# Antibody variants against PTS lactose/cellobiose transporter subunit IIA

The surface this antibody covers is mostly helical, with acidic side chains toward one end, exposed hydrophobic ones across the middle, and polar residues around them. It belongs to subunit IIA of a PTS lactose/cellobiose transporter from Lactobacillales.

Target sequence: MGEKVNEEQEKLNRDDLNEISMQVILHAGNAREQLLNILDKLADPVFDQATIEADFNKAKKELNEAHSKQTAMIQKEAEGEFIPYSVLFVHSQDTLMTIQSELLMTEKMIKIVRSLRNG

Starting antibody Fv: VH: QVQLVQSGAEVKKPGASVKVSCKASGYTSTFFVMNWMRQAPGQGLEWMGWILSHYGLTTYADKFQGRVTFTLDTSISTAYMELSRLRSDDTAVYYCARLEHTEDGVGLHYWGQGTLVTVSS VL: DVVMTQSPLSLPVTLGQPASISCRSSQSLFNSFFGNLLHWYLQKPGQSPQLLIYLASNRASGVPDRFSGSGSGTDFTLKISRVEAEDVGVYYCMQNKRTPYTFGQGTKLEIK

Structures and changes in binding alike come from computer prediction, with nothing measured at the bench. Numbering is sequential along each chain. Antibody residues are marked heavy-chain or light-chain, and all others belong to the target. Each round compares a variant with the parent sequence, the best design up to that point.

## The first loop of each chain and its surroundings

Light-chain Phe33 lies against Leu12, Ile20, Ala72, Met73 and Lys76, while light-chain Asn96 only grazes Glu19. What follows from combining light-chain Phe33→Leu and Asn96→Tyr?

Predicted affinity falls, and the parent sequence stays. The variant cannot be placed reliably on the target, so no contacts explain the loss, and neither mutation can be blamed alone.

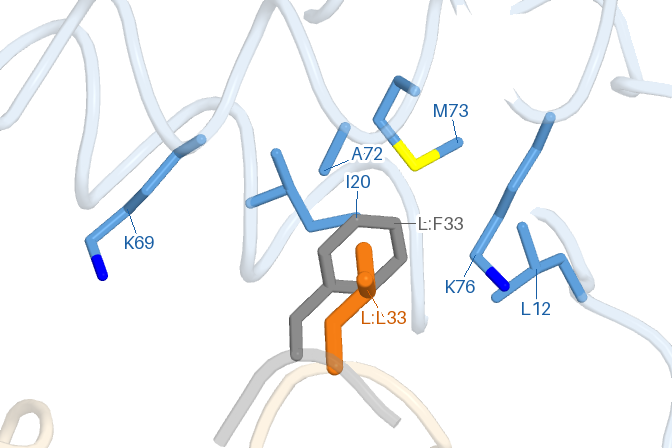
Light-chain Phe33→Leu is shown near Ile20, Met73 and Lys76, with the old side chain gray, the new one orange and target residues blue. In every panel, a dashed line is a polar contact in that particular model; only those that persist from model to model count as bonds in the text.

Heavy-chain Phe31 rests on Ile25 and Gly29. How does heavy-chain Phe31→Tyr fare alongside light-chain Phe33→Val, which removes the ring lying against Ile20, Met73 and their neighbors?

Predicted affinity rises, and both mutations enter the parent sequence. The tyrosine keeps the old contacts, reaches Leu26 and Glu33, and hydrogen-bonds to Arg32, while the valine touches only Ile20. A hydroxyl plausibly suits this boundary between hydrophobic and charged surface, but the paired mutations share the credit.

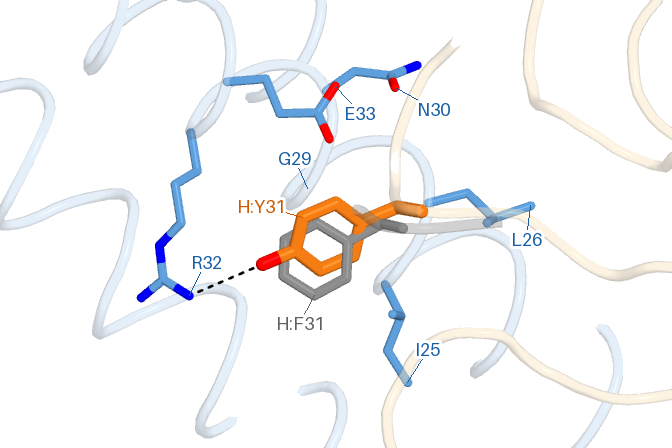
Heavy-chain Phe31→Tyr is shown with Ile25, Gly29, Arg32 and Glu33.

Light-chain Ser28 has no lasting contact with the target. What does light-chain Ser28→Asp do?

Predicted affinity holds level, so serine stays. The aspartate sits near the similarly charged Glu10. Elsewhere, heavy-chain His101 gains contact with Asn30 and heavy-chain Val33 loses Leu26. Any repulsion at this edge seems too weak to matter.

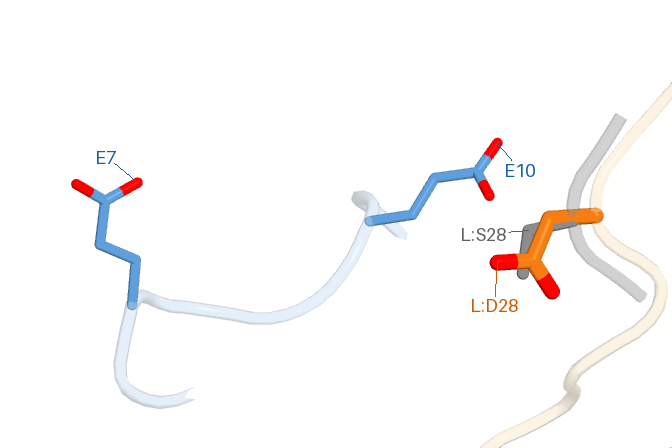
Light-chain Ser28→Asp is shown with Glu7 and Glu10.

## The heavy-chain loop over Gln23 and His27

Heavy-chain His101, in CDR-H3, hydrogen-bonds to Gln23 and leans on both Gln23 and His27. What is the effect of heavy-chain His101→Ala?

The result is a rise in predicted affinity, and alanine is carried forward. It gives up the bond to Gln23 and settles against Leu26 and His27. A small side chain may let the loop fit the helix more comfortably, outweighing the lost hydrogen bond.

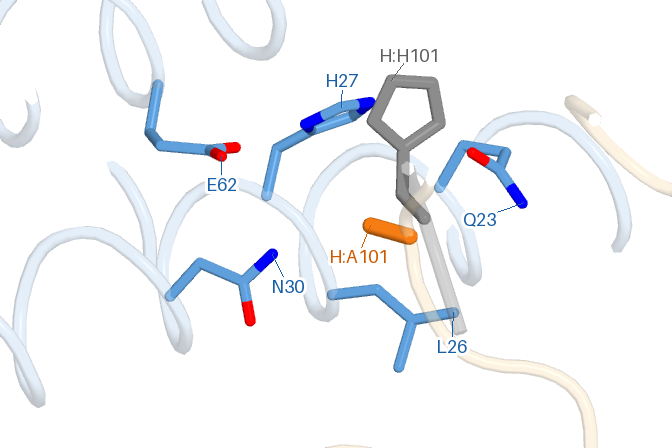
Heavy-chain His101→Ala is shown with Gln23, Leu26, His27 and Asn30.

In the same loop, heavy-chain Gly105 just brushes Gln23. How does heavy-chain Gly105→Leu compare?

Predicted affinity falls, and glycine is retained. Leucine makes no firmer contact with Gln23, while light-chain Val33 gains Met73 and light-chain Arg98 loses Asn13. These shifts do not clearly explain the result; the loop may need glycine's backbone freedom.

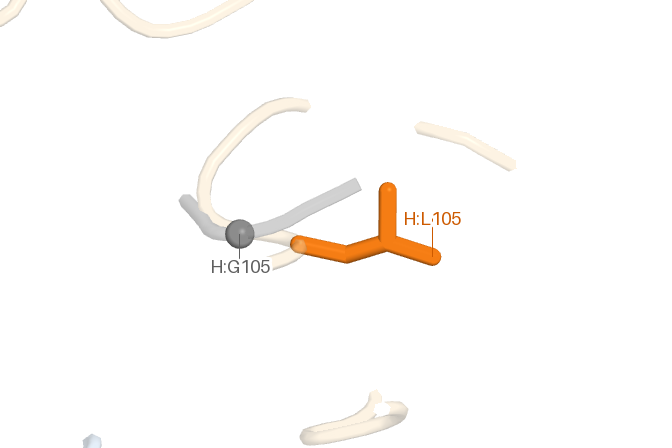
Heavy-chain Gly105→Leu is shown with no target residue near enough to draw.

## Around Glu19 and the interface rim

Light-chain Phe34, in CDR-L1, covers Glu19, Ile20 and Gln23. Which way does light-chain Phe34→Leu move the prediction?

With leucine, predicted affinity rises, and the variant becomes the parent sequence. Leucine keeps those partners and adds Lys69. Light-chain Val33 now meets Ala72 and Lys76, and light-chain Asn96 hydrogen-bonds to Glu19, although heavy-chain Ser29 loses its bond to Glu33 and light-chain Arg98 leaves Asn13. The smaller hydrophobic side chain probably lets its neighbors seat more closely.

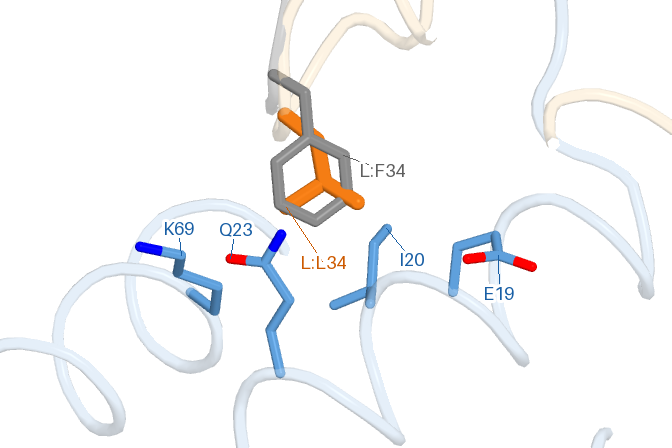
Light-chain Phe34→Leu is shown with Glu19, Ile20, Gln23 and Lys69.

Heavy-chain Glu100 scarcely reaches Leu26, and light-chain Ser28 has no regular partner. What happens with heavy-chain Glu100→Gln plus light-chain Ser28→Asn?

Predicted affinity is essentially unchanged, and neither mutation is kept. The glutamine skims Leu26 and the asparagine skims Glu10, suggesting that both are too peripheral to contribute much.

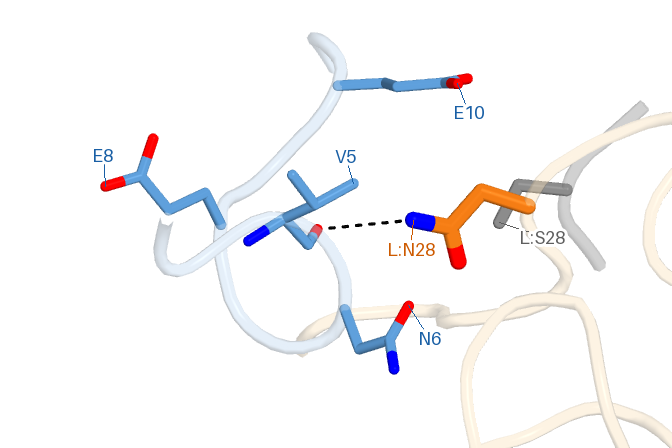
Light-chain Ser28→Asn is shown with Val5, Asn6, Glu8 and Glu10.

Light-chain Leu37 sits against Glu19. What comes of light-chain Leu37→Phe?

This round brings a fall in predicted affinity, so leucine remains. The ring still meets Glu19, but light-chain Lys97 no longer rests against Asp16. Extra bulk may disturb the fit along this acidic stretch.

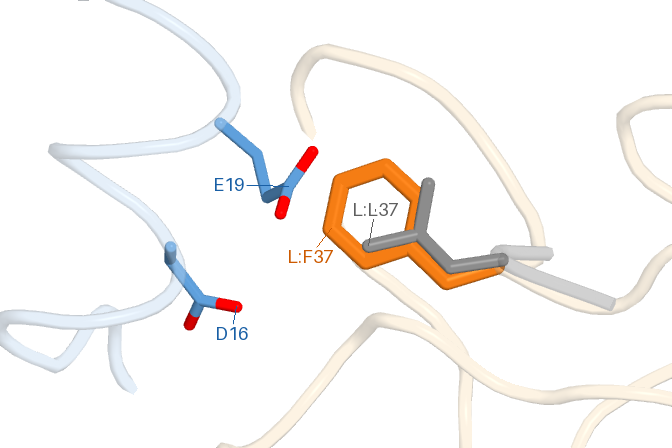
Light-chain Leu37→Phe is shown with Asp16 and Glu19.

## The heavy-chain loops across the hydrophobic middle

Heavy-chain Tyr55, in CDR-H2, lies against His91. Does heavy-chain Tyr55→Trp alter the outcome?

Predicted affinity stays about where it was, and the parent sequence stands. Tryptophan contacts Val87 instead of His91, apparently an even trade.

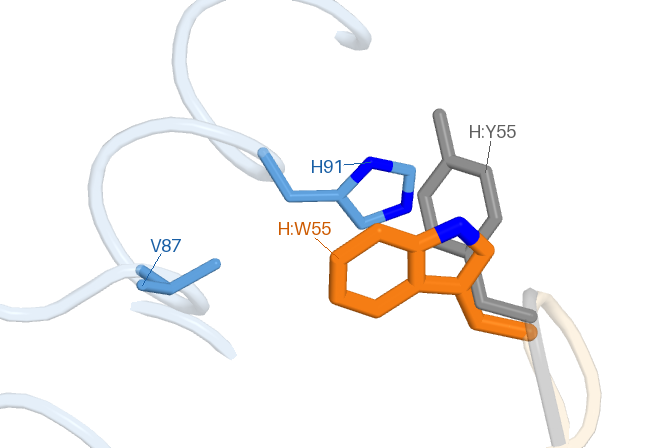
Heavy-chain Tyr55→Trp is shown with Val87 and His91.

Heavy-chain Leu57 grazes Leu88, while heavy-chain Ala101 touches Leu26 and His27 and forms a backbone hydrogen bond with Asn30. How do heavy-chain Leu57→Ile and Ala101→Tyr perform together?

Predicted affinity falls, and both are set aside. Isoleucine remains marginal to Leu88. Tyrosine spreads over Gln23, Leu26 and His27 but lacks the Asn30 bond; heavy-chain Ser29 gains contact with Glu33, and heavy-chain Tyr31 loses its packing against Arg32. Bulk at heavy-chain position 101 is a plausible cause, though this pair does not isolate it.

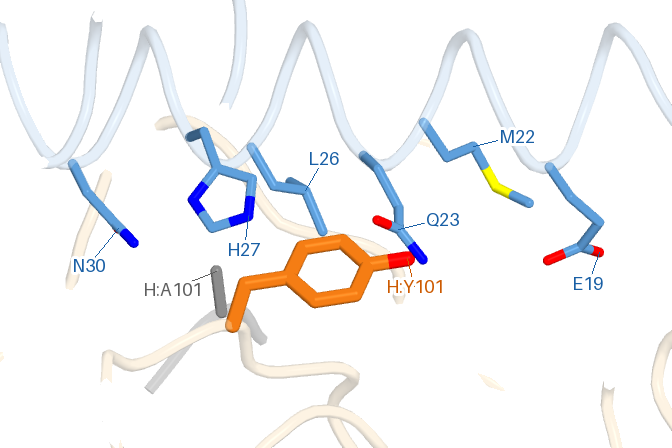
Heavy-chain Ala101→Tyr is shown with Gln23, Leu26, His27 and Asn30.

Heavy-chain Leu52 contacts Ile25. What does heavy-chain Leu52→Phe bring?

There is no appreciable change in predicted affinity, and leucine stays. The ring reaches Met22 as well as Ile25, and heavy-chain Ser29 bonds to Glu33, but light-chain Thr99 loses its packing against Asp15. The gains and the loss may cancel.

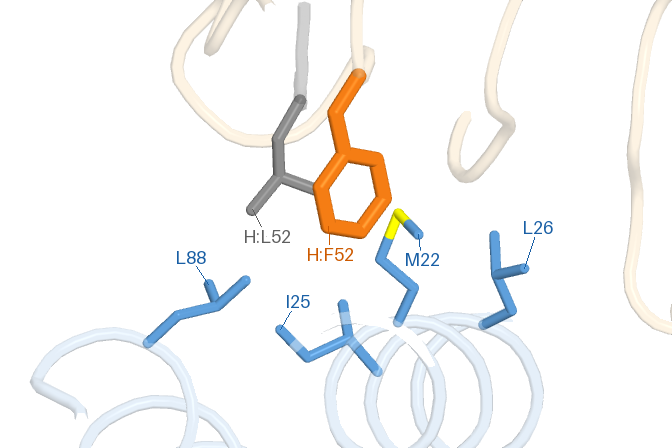
Heavy-chain Leu52→Phe is shown with Met22, Ile25, Leu26 and Leu88.

Heavy-chain Ala101 still sits by Leu26 and His27, with its backbone bond to Asn30. What does heavy-chain Ala101→His do in the present parent sequence?

Predicted affinity falls, so alanine keeps its place. Histidine touches and hydrogen-bonds to Gln23 and His27 and preserves the Asn30 bond, but loses Leu26. Since the tyrosine variant reaches Leu26 and still fares worse, small size is the simplest reading of all the results here. Added hydrogen bonds need not repay the cost of burying polar groups or accommodating a ring.

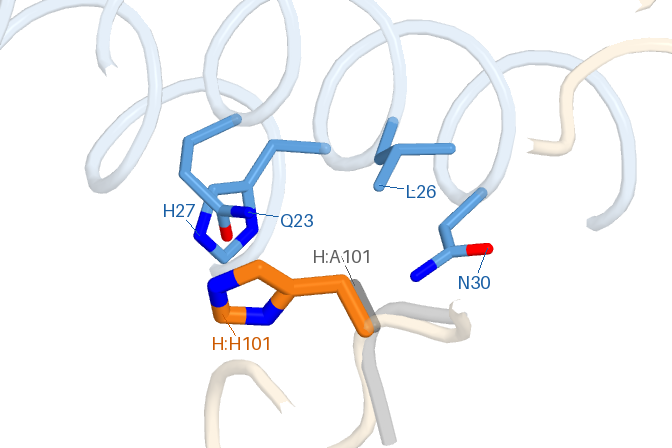
Heavy-chain Ala101→His is shown with Gln23, Leu26, His27 and Asn30.

## The acidic patch and the His91 edge

Light-chain Thr99, in CDR-L3, nestles against Asp15 with both side-chain and backbone hydrogen bonds. How does light-chain Thr99→Ser fare?

Predicted affinity holds steady, and threonine is retained. Serine keeps only the backbone bond, while light-chain Arg98 picks up contact with Asp15. The threonine side chain may add little.

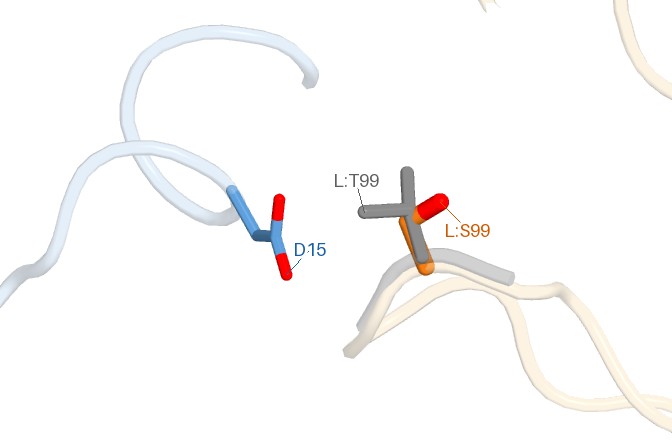
Light-chain Thr99→Ser is shown with Asp15.

What about light-chain Thr99→Ala, which removes the hydroxyl that bonds to Asp15?

Again predicted affinity is level, leaving the parent sequence in place. The backbone bond survives, though heavy-chain Tyr31 loses packing against Arg32. Together with the serine variant, this suggests that the hydroxyl is dispensable.

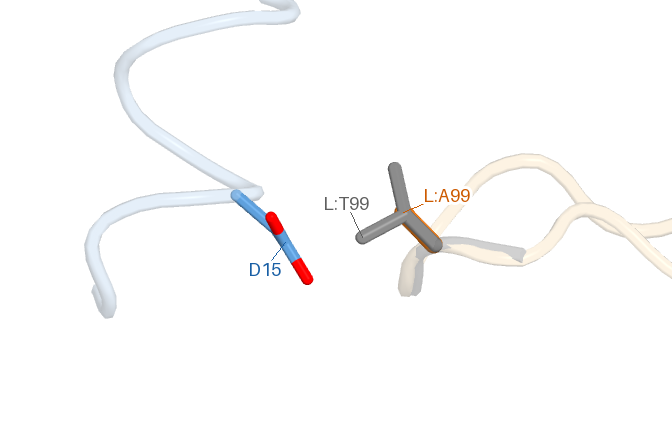
Light-chain Thr99→Ala is shown with Asp15.

Heavy-chain Tyr55 rests on His91, and light-chain Asn96 touches and hydrogen-bonds to Glu19. What results from heavy-chain Tyr55→Pro with light-chain Asn96→Ser?

Predicted affinity is much the same, and neither mutation is adopted. Proline maintains contact with His91, whereas serine hardly reaches Glu19. Light-chain Arg98 replaces light-chain Thr99 in packing against Asp15. Both mutated sites appear tolerant, although opposing effects could be hidden in the pair.

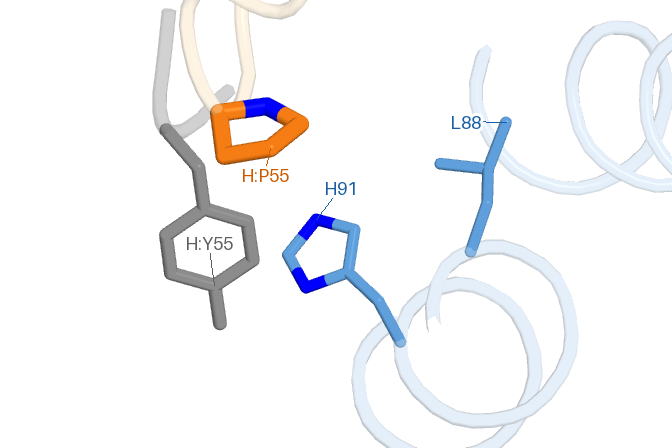
Heavy-chain Tyr55→Pro is shown with Leu88 and His91.

## The whole interface

The best design of the series carries heavy-chain Phe31→Tyr and His101→Ala with light-chain Phe33→Val and Phe34→Leu. Its predicted affinity is far above that of the start, and its interface is modelled with moderate confidence.

Its sequence: VH: QVQLVQSGAEVKKPGASVKVSCKASGYTSTYFVMNWMRQAPGQGLEWMGWILSHYGLTTYADKFQGRVTFTLDTSISTAYMELSRLRSDDTAVYYCARLEATEDGVGLHYWGQGTLVTVSS VL: DVVMTQSPLSLPVTLGQPASISCRSSQSLFNSVLGNLLHWYLQKPGQSPQLLIYLASNRASGVPDRFSGSGSGTDFTLKISRVEAEDVGVYYCMQNKRTPYTFGQGTKLEIK

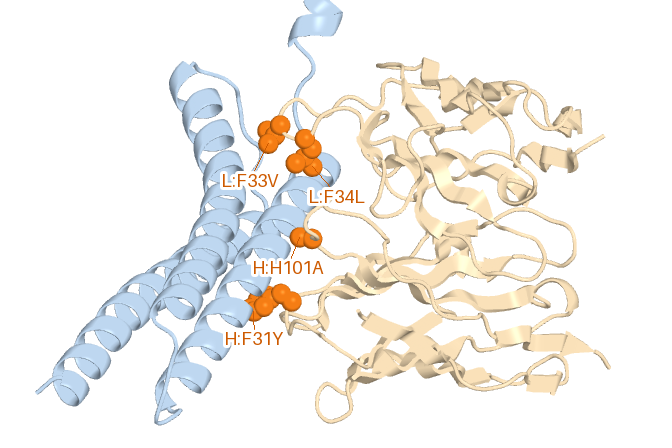
The whole complex is shown with the target pale blue, the antibody pale orange and side chains that differ from the start as orange spheres.

The predictions favor hydrophobic cover over Met22, Ile25 and Leu26, supplied by heavy-chain Val33, Trp50, Leu52 and Leu99. On the acidic patch, light-chain Lys97 forms a salt bridge with Asp16, light-chain Asn96 and Tyr101 bond to Glu19, and light-chain Thr99 bonds to Asp15. Many of these positions are never varied, so their importance is inferred from the structure.

The clearest preferences are for a small residue, alanine, at heavy-chain 101 and for leucine over phenylalanine at light-chain 34. Tyrosine at heavy-chain 31, reaching Arg32, and valine at light-chain 33, beside Ile20, are favored as a pair. Heavy-chain 52, 55 and 100 and light-chain 28 and 99 accept the alternatives tried without benefit.

The predictions argue against rings at heavy-chain 101 and light-chain 37, against leucine in place of heavy-chain Gly105, and against combining light-chain Leu33 with light-chain Tyr96. Along the helix from Glu19 to His27, they favor a compact fit over added bulk or extra hydrogen bonds.